Biochemist: The target is a gamma-glutamylcyclotransferase AIG2-like domain-containing protein from Deferribacterales.

Target sequence: MIIFVYGTLMKGFSGHNEYLTGKEPEAKGYIKGELFHLPEGYPIAIENSVSEVYGEIYCVTEESLFRIREYEDIDEADPLYIEKAVKVYTDREVVQAAVFLASKRYEKQIREKGVPVLSGRWRDFIL

Starting minibinder: SDGGITIFDRRGLKFAARAMVQAERTDDEGQRRALLGEIDTILRYLERRADEIAREYGASPALERFRRQLAEIRRAYERAR

In silico complex, binder last:
Amino acid sequence: MIIFVYGTLMKGFSGHNEYLTGKEPEAKGYIKGELFHLPEGYPIAIENSVSEVYGEIYCVTEESLFRIREYEDIDEADPLYIEKAVKVYTDREVVQAAVFLASKRYEKQIREKGVPVLSGRWRDFIL
Amino acid sequence: SDGGITIFDRRGLKFAARAMVQAERTDDEGQRRALLGEIDTILRYLERRADEIAREYGASPALERFRRQLAEIRRAYERAR
């Protein structure tokens, strides 16, 4: 199972320490989208062609992905994040990966309350 | 939404609680300090949110649960810092 992460699941953050413990990224890359920092302390990406969202690629087991899906609350009736397979652009290749992205339901609220991360690099934004 | 409590509020609360558990478990003092700083930032925001919700929507069981959960995380934070 291949996933792309751009927020708290990245190496050095709380989600990585819990769900990807001891794992190194397989690669770094980006997806097409716009990145926002929410005042609740976590980021969210809106998928579109406007900009780039940078992050890390991991190969995970089905068990790890199940735990990550619970962490992202994707099984709620009206989830904030949805899981989608997207193209990830790396230095060497384009990789299909699962990504957790903003539900269309919440895009307006995200744009209203979120701080745009214009670089698309959440790690640099919060340092 | 439930008494003015949004999905953003609930996820923020959950995120802070999980970060607090990690802060309590880690042996890396640098990581612990970074996590505690992040938790304090989130708690201050959500505490302000609780006050805003009270002003706009009034008292409710949902707000009381939200405030109790926040207070529990705040107490754990104060013990750990």
């Amino acid at each position: 199972m291949i996933i792309f992460v751009y927020g708290t699941l990245m190496k050095g953050f709380s989600g990585h320490n819990e769900y990807l413990t001891g794992k190194e990224p397989e690669a770094k890359g980006y997806i097409k989208g716009e990145l926002f920092h929410l005042p609740e302390g976590y980021p969210i990406a809106i998928e579109n062609s406007v900009s780039e969202v940078y992050g890390e690629i991991y190969c995970v087991t089905e068990e790890s992905l199940f735990r990550i899906r619970e962490y992202e609350d994707i099984d709620e009736a009206d989830p904030l994040y949805i899981e989608k397979a997207v193209k990830v652009y790396t230095d060497r290749e384009v990789v299909q990966a699962a990504v957790f992205l903003a539900s269309k339901r919440y895009e307006k609220q995200i744009r209203e309350k979120g701080v745009p991360v214009l670089s698309g690099r959440w790690r640099d934004f919060i340092l | 939404s439930d008494g003015g409590i949004t999905i953003f509020d609930r996820r923020g609360l959950k995120f802070a609680a999980r970060a607090m558990v990690q802060a309590e478990r880690t042996d890396d003092e640098g990581q612990r300090r970074a996590l505690l700083g992040e938790i304090d930032t989130i708690l201050r925001y959500l505490e302000r949110r609780a006050d805003e919700i009270a002003r706009e929507y009034g008292a409710s069981p949902a707000l009381e649960r939200f405030r109790r959960q926040l207070a529990e995380i705040r107490r754990a934070y104060e013990r750990a810092r």

Structural biologist: The structures and binding outcomes here all come from computational prediction, not measurement.

Biochemist: The first candidate makes I7T and R25K in the binder. I7 rests on target P79, L80 and Y106, and R25 pairs with target E18. Is my colleague right to expect weaker binding?

Structural biologist: No, predicted binding is comparable, so we keep the starting design. T7 reaches only Y106 and K25 finds no lasting partner, suggesting the lost contacts matter little here.

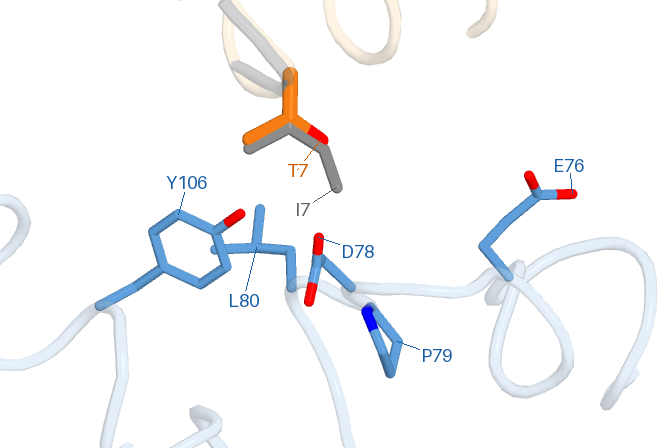
I7T near target P79, L80 and Y106, with the old side chain gray, the new one orange and target residues blue. Dashes in these pictures mark polar contacts in a single prediction; a bond that most other predictions lack is treated as absent in the text.

Biochemist: Binder F15 lies against target T8 and G41, while Q22 hydrogen-bonds to the target's S14 backbone. Is F15H with Q22K worth synthesizing for tighter binding?

Structural biologist: Likely so: it is predicted to bind better and becomes the current lead. H15 meets target Y42 and hydrogen-bonds to the G41 backbone, which phenylalanine's ring cannot do. K22 bonds to the target's G12 backbone and touches F13 and S14. Either could explain the gain.

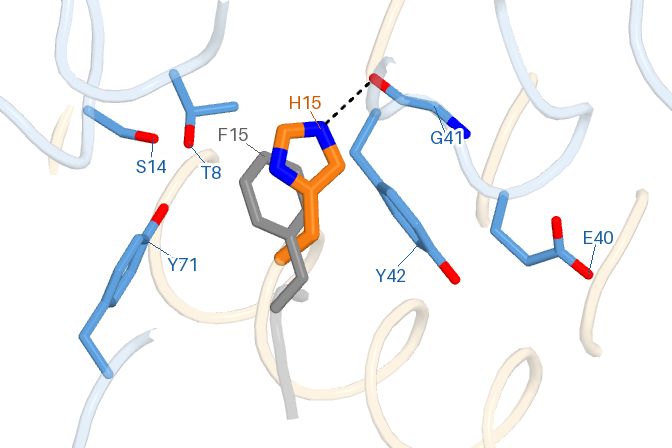
F15H near target T8, G41 and Y42.

Biochemist: Imagine adding H15L and Y45H, where Y45 covers target P39 and E40 and hydrogen-bonds to E40. How would affinity compare?

Structural biologist: Predicted affinity is far lower. H45 keeps those contacts, but L15 loses target G41, and the binder shifts, trading salt bridges elsewhere. Leucine may suit this partly polar site poorly, though the shift obscures the cause.

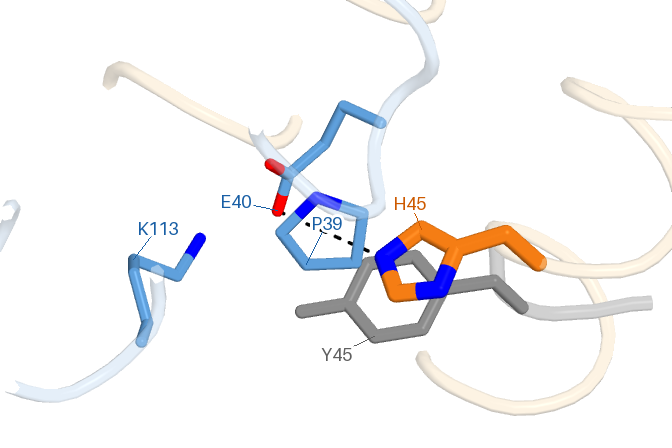
Y45H beside target P39 and E40.

Biochemist: Next come K22Q, A34F and E38Y. K22 sits by target G12, F13 and S14; the other two have no regular partners. Upgrade or downgrade?

Structural biologist: A predicted upgrade, and all three carry forward. On the binder's second helix, F34 nestles against target F13, I126 and L127, while Y38 hydrogen-bonds to the G41 backbone as H15 lets go of it. Q22 keeps only S14. The aromatic rings plausibly help by burying more target surface.

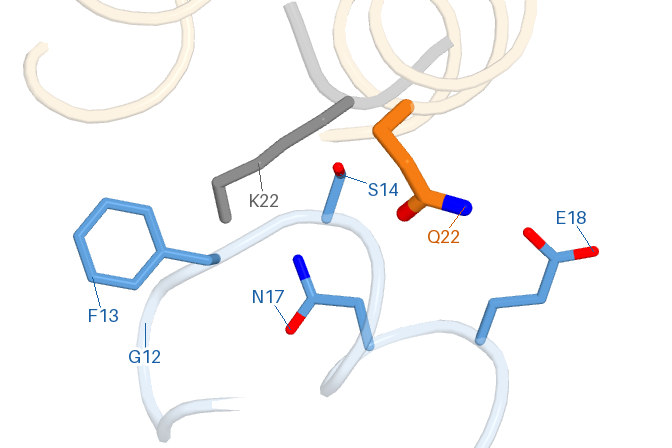
K22Q near target G12, F13 and S14.

Biochemist: My colleague expects I7M, R11D and G12R to weaken binding. I7 occupies its original patch, R11 lies along target Y42 and Y81 and pairs with E72 and D73, and binder G12 grazes target E40 and Y42. Your opinion?

Structural biologist: The prediction agrees: it is far worse, with no reliable binding arrangement. Aspartate would face the target's acidic pair, and arginine may not fit where glycine sat.

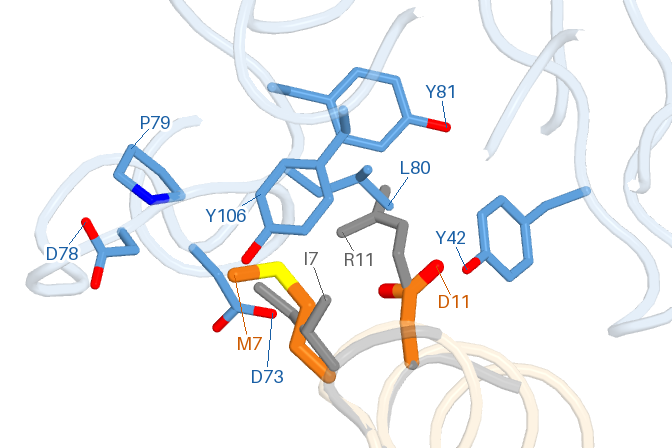
R11D and I7M laid onto the earlier design's pose, near target Y42, D73, L80 and Y81.

Biochemist: Is R11K with V21R, G37R and D40L worth making? Of the residues replaced, only R11 consistently engages the target.

Structural biologist: Probably: predicted binding improves, making this the current lead. K11 retains target Y42, Y81 and D73 but gives up E72 and the Y71 backbone. R21 skims target E18, R37 skims I126 and L127, and L40 stays clear. Binder Q22 also gains contacts with S14 and N17. Added positive charge may suit this acidic surface, but no single substitution can take credit.

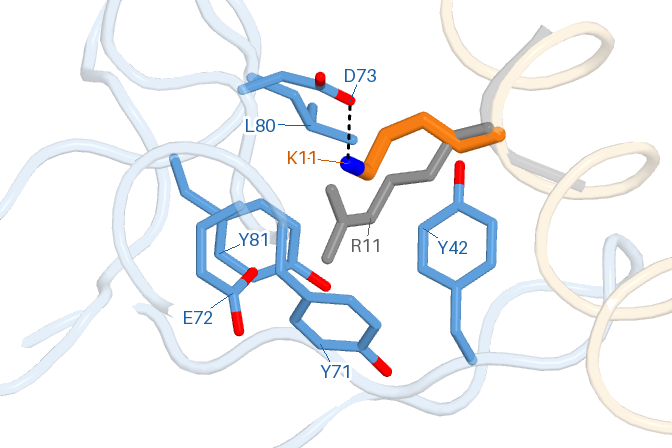
R11K near target Y42, E72, D73 and Y81.

Biochemist: Suppose we add K14E, F34Y and Y45L. K14 pairs with target D73, F34 fills the hydrophobic patch, and Y45 covers P39 and E40. What happens to affinity?

Structural biologist: It falls sharply in the prediction. E14 puts negative charge beside D73, and Y34 retains only F13, though L45 keeps its partners. Repulsion and reduced hydrophobic burial probably both contribute.

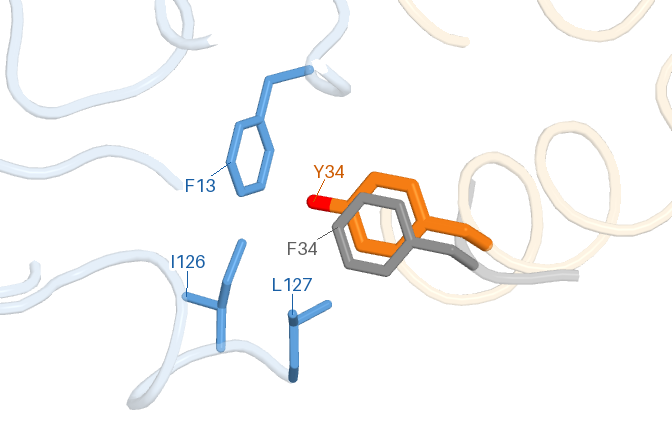
F34Y by target F13, I126 and L127.

Biochemist: Are I7M, F8I, G12S and L46V an upgrade or a downgrade? F8 sits among target L38, E40, L80, Y106, Q109, I110 and K113. Its neighbor I7 touches P79, L80 and Y106, while G12 and L46 brush E40.

Structural biologist: A large predicted downgrade, without a trustworthy pose. Isoleucine probably cannot fill the phenylalanine's pocket, although I7M and losing G12 also feature in the earlier candidate with an uncertain pose.

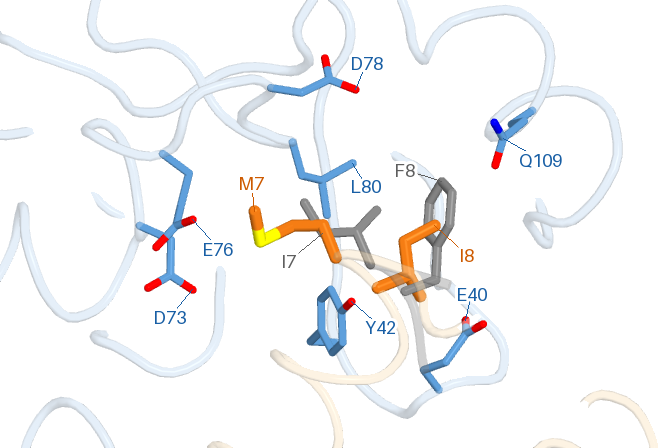
F8I and I7M near target E40, Y42, L80 and Q109.

Biochemist: H15 now touches target T8 and Y42, Q22 bonds to S14 and N17, and Y45 covers P39 and E40. Would H15R, Q22R and Y45F bind more poorly, as my colleague suspects?

Structural biologist: Yes, much more poorly by prediction. Yet R15 adds a hydrogen bond to target Y71 and a salt bridge to E72, and F45 keeps its partners. R22 holds N17 but loses the S14 backbone bond. These contacts don't explain so large a drop.

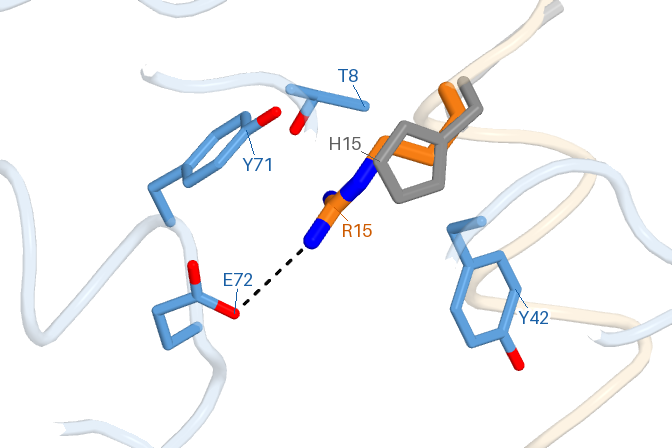
H15R among target T8, Y42, Y71 and E72.

Biochemist: Would you synthesize H15M with R37Y? H15 sits against target T8 and Y42, and R37 just reaches I126 and L127.

Structural biologist: No, it is expected to bind worse. M15 keeps its partners and adds target Y71, while Y37 settles against nothing. Histidine's compact polar ring or arginine's charge may be missed.

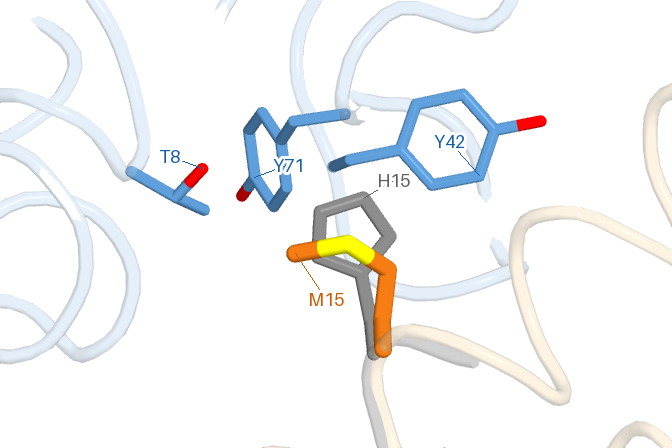
H15M near target T8, Y42 and Y71.

Biochemist: Picture F8K, K11Q, G12N and I42L together. F8 fills its pocket, K11 pairs with target D73, G12 grazes Y42, and binder I42 touches target G41. How does affinity compare?

Structural biologist: It is predicted to be far lower, and the binder cannot be placed reliably. Burying lysine in a largely hydrophobic pocket is likely costly, and glutamine cannot form the salt bridge.

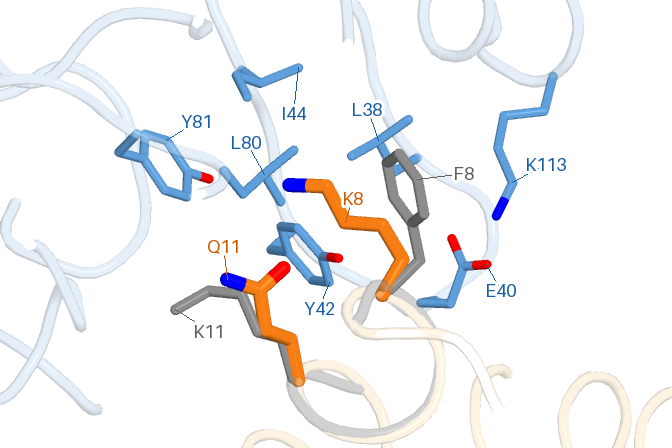
F8K and K11Q laid onto the earlier design's pose, near target L38, Y42, L80 and Y81.

Biochemist: How about Q22E, I42E and L46N? Q22 bonds to target S14 and N17, I42 touches G41, and L46 brushes E40. Upgrade or downgrade?

Structural biologist: A predicted downgrade. E22 still touches S14 but loses its hydrogen bonds, perhaps because glutamate lacks glutamine's side-chain donor. E42 stays against G41, bringing negative charge near target E40, and N46 loses contact.

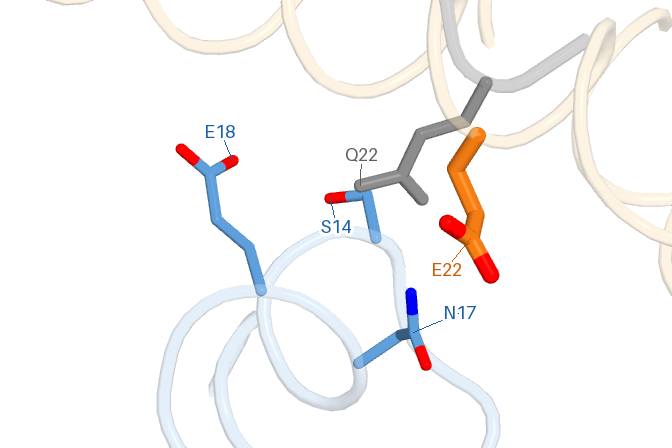
Q22E near target S14, N17 and E18.

Biochemist: My colleague predicts weaker binding for K11R, K14Y, Y38N and Y45V. Both lysines pair with target D73, Y38 contacts G41 and I126, and Y45 covers P39 and E40. Do you agree?

Structural biologist: Yes, modelled binding is far weaker. R11 switches to target E72 and Y14 to Y19 and Y71, leaving D73 without either partner. N38 loses G41 and V45 loses E40, so shrinking the tyrosines probably costs coverage too.

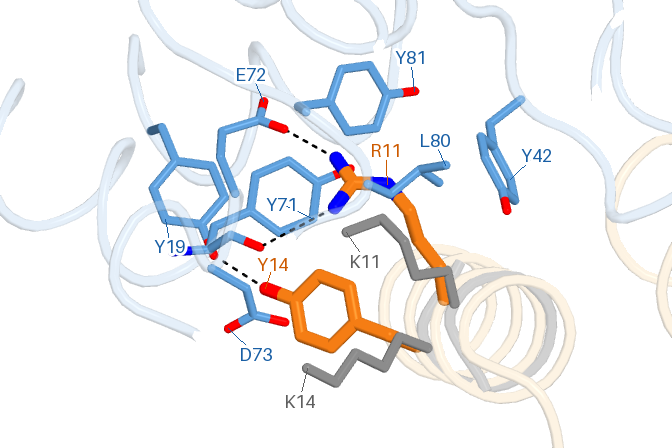
K11R and K14Y near target Y19, Y71, E72 and D73.

Biochemist: Is I7L with R37L and L46S worth making? I7 contacts target P79, L80 and Y106, while R37 and L46 touch the target only lightly.

Structural biologist: No, predicted binding is much worse. L7 loses P79, and L37 and S46 have no stable partners. Those small changes hardly account for it, especially as the I7T candidate tolerates losing P79.

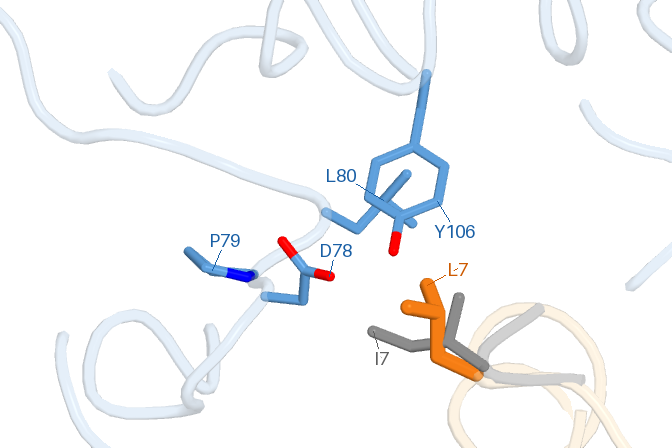
I7L beside target P79, L80 and Y106.

Biochemist: Imagine F8Y, K11R and Y38L, changing the pocket residue, a partner of target D73, and the tyrosine bonded to target G41. Where does affinity land?

Structural biologist: Below the current lead's, according to the prediction. Y8 hydrogen-bonds to target Q109 but loses Y106 and I110, and binder L38 keeps only I126. R11 pairs with both E72 and D73, so the losses at positions 8 and 38 seem likelier causes.

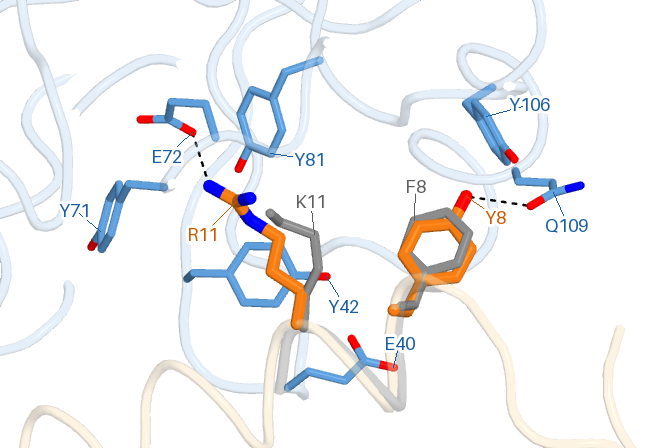
F8Y and K11R near target Y42, E72, Y106 and Q109.

Biochemist: I7 rests on target P79, L80 and Y106, and F34 on F13, I126 and L127. Is I7Q with F34L an upgrade or a downgrade?

Structural biologist: A predicted downgrade. Q7 hydrogen-bonds to target Y106 and the D78 and L80 backbones, but L34 disengages. Leucine is probably too short to reach the hydrophobic patch.

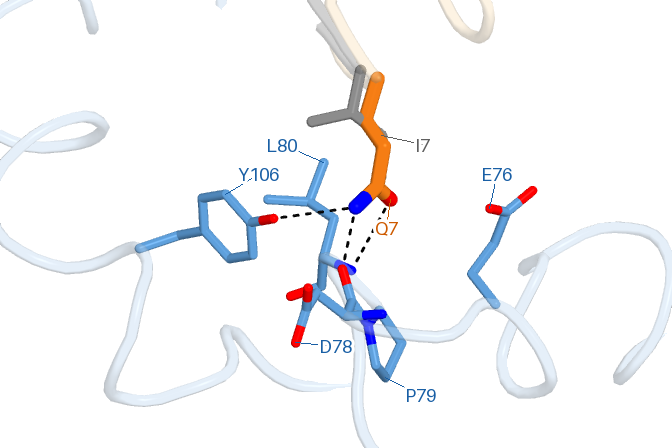
I7Q near target D78, L80 and Y106.

Biochemist: Which design is best overall?

Structural biologist: The current lead, carrying R11K, F15H, V21R, A34F, G37R, E38Y and D40L. It is predicted to bind far better than the start, with a confidently modelled interface.

Final sequence: SDGGITIFDRKGLKHAARAMRQAERTDDEGQRRFLLRYILTILRYLERRADEIAREYGASPALERFRRQLAEIRRAYERAR

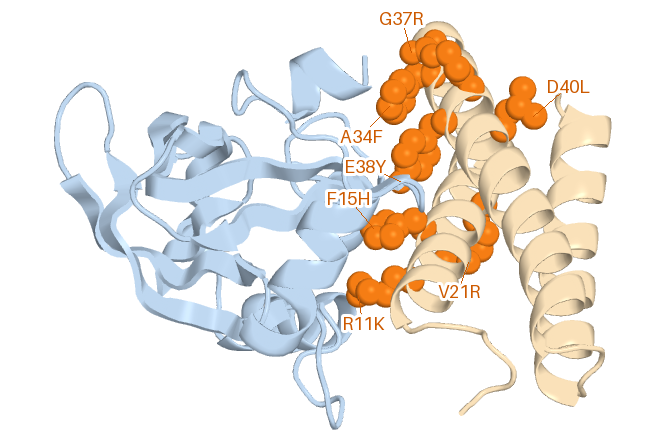
The final complex, with the target pale blue, the binder pale orange and side chains that differ from the start as orange spheres.

Biochemist: So what does this target want from a binder?

Structural biologist: On the first helix, the predictions favor F8 in the pocket around target L38, L80 and Y106, with I7 alongside and glycine at 12. They favor positive charge at 11 and 14 facing target D73, histidine at 15 by T8 and Y42, and a hydrogen-bond donor at 22 near S14. On the second helix, they favor F34 against target F13, I126 and L127, Y38 at the G41 backbone, and I42 and Y45 over the P39 to G41 loop.

They disfavor acidic residues facing the target's acidic groups, charge in the F8 pocket, and shrinking the aromatic anchors. Every candidate replacing G12, Y45 or L46 is also predicted to bind worse. Since substitutions always come in groups, each preference remains an inference.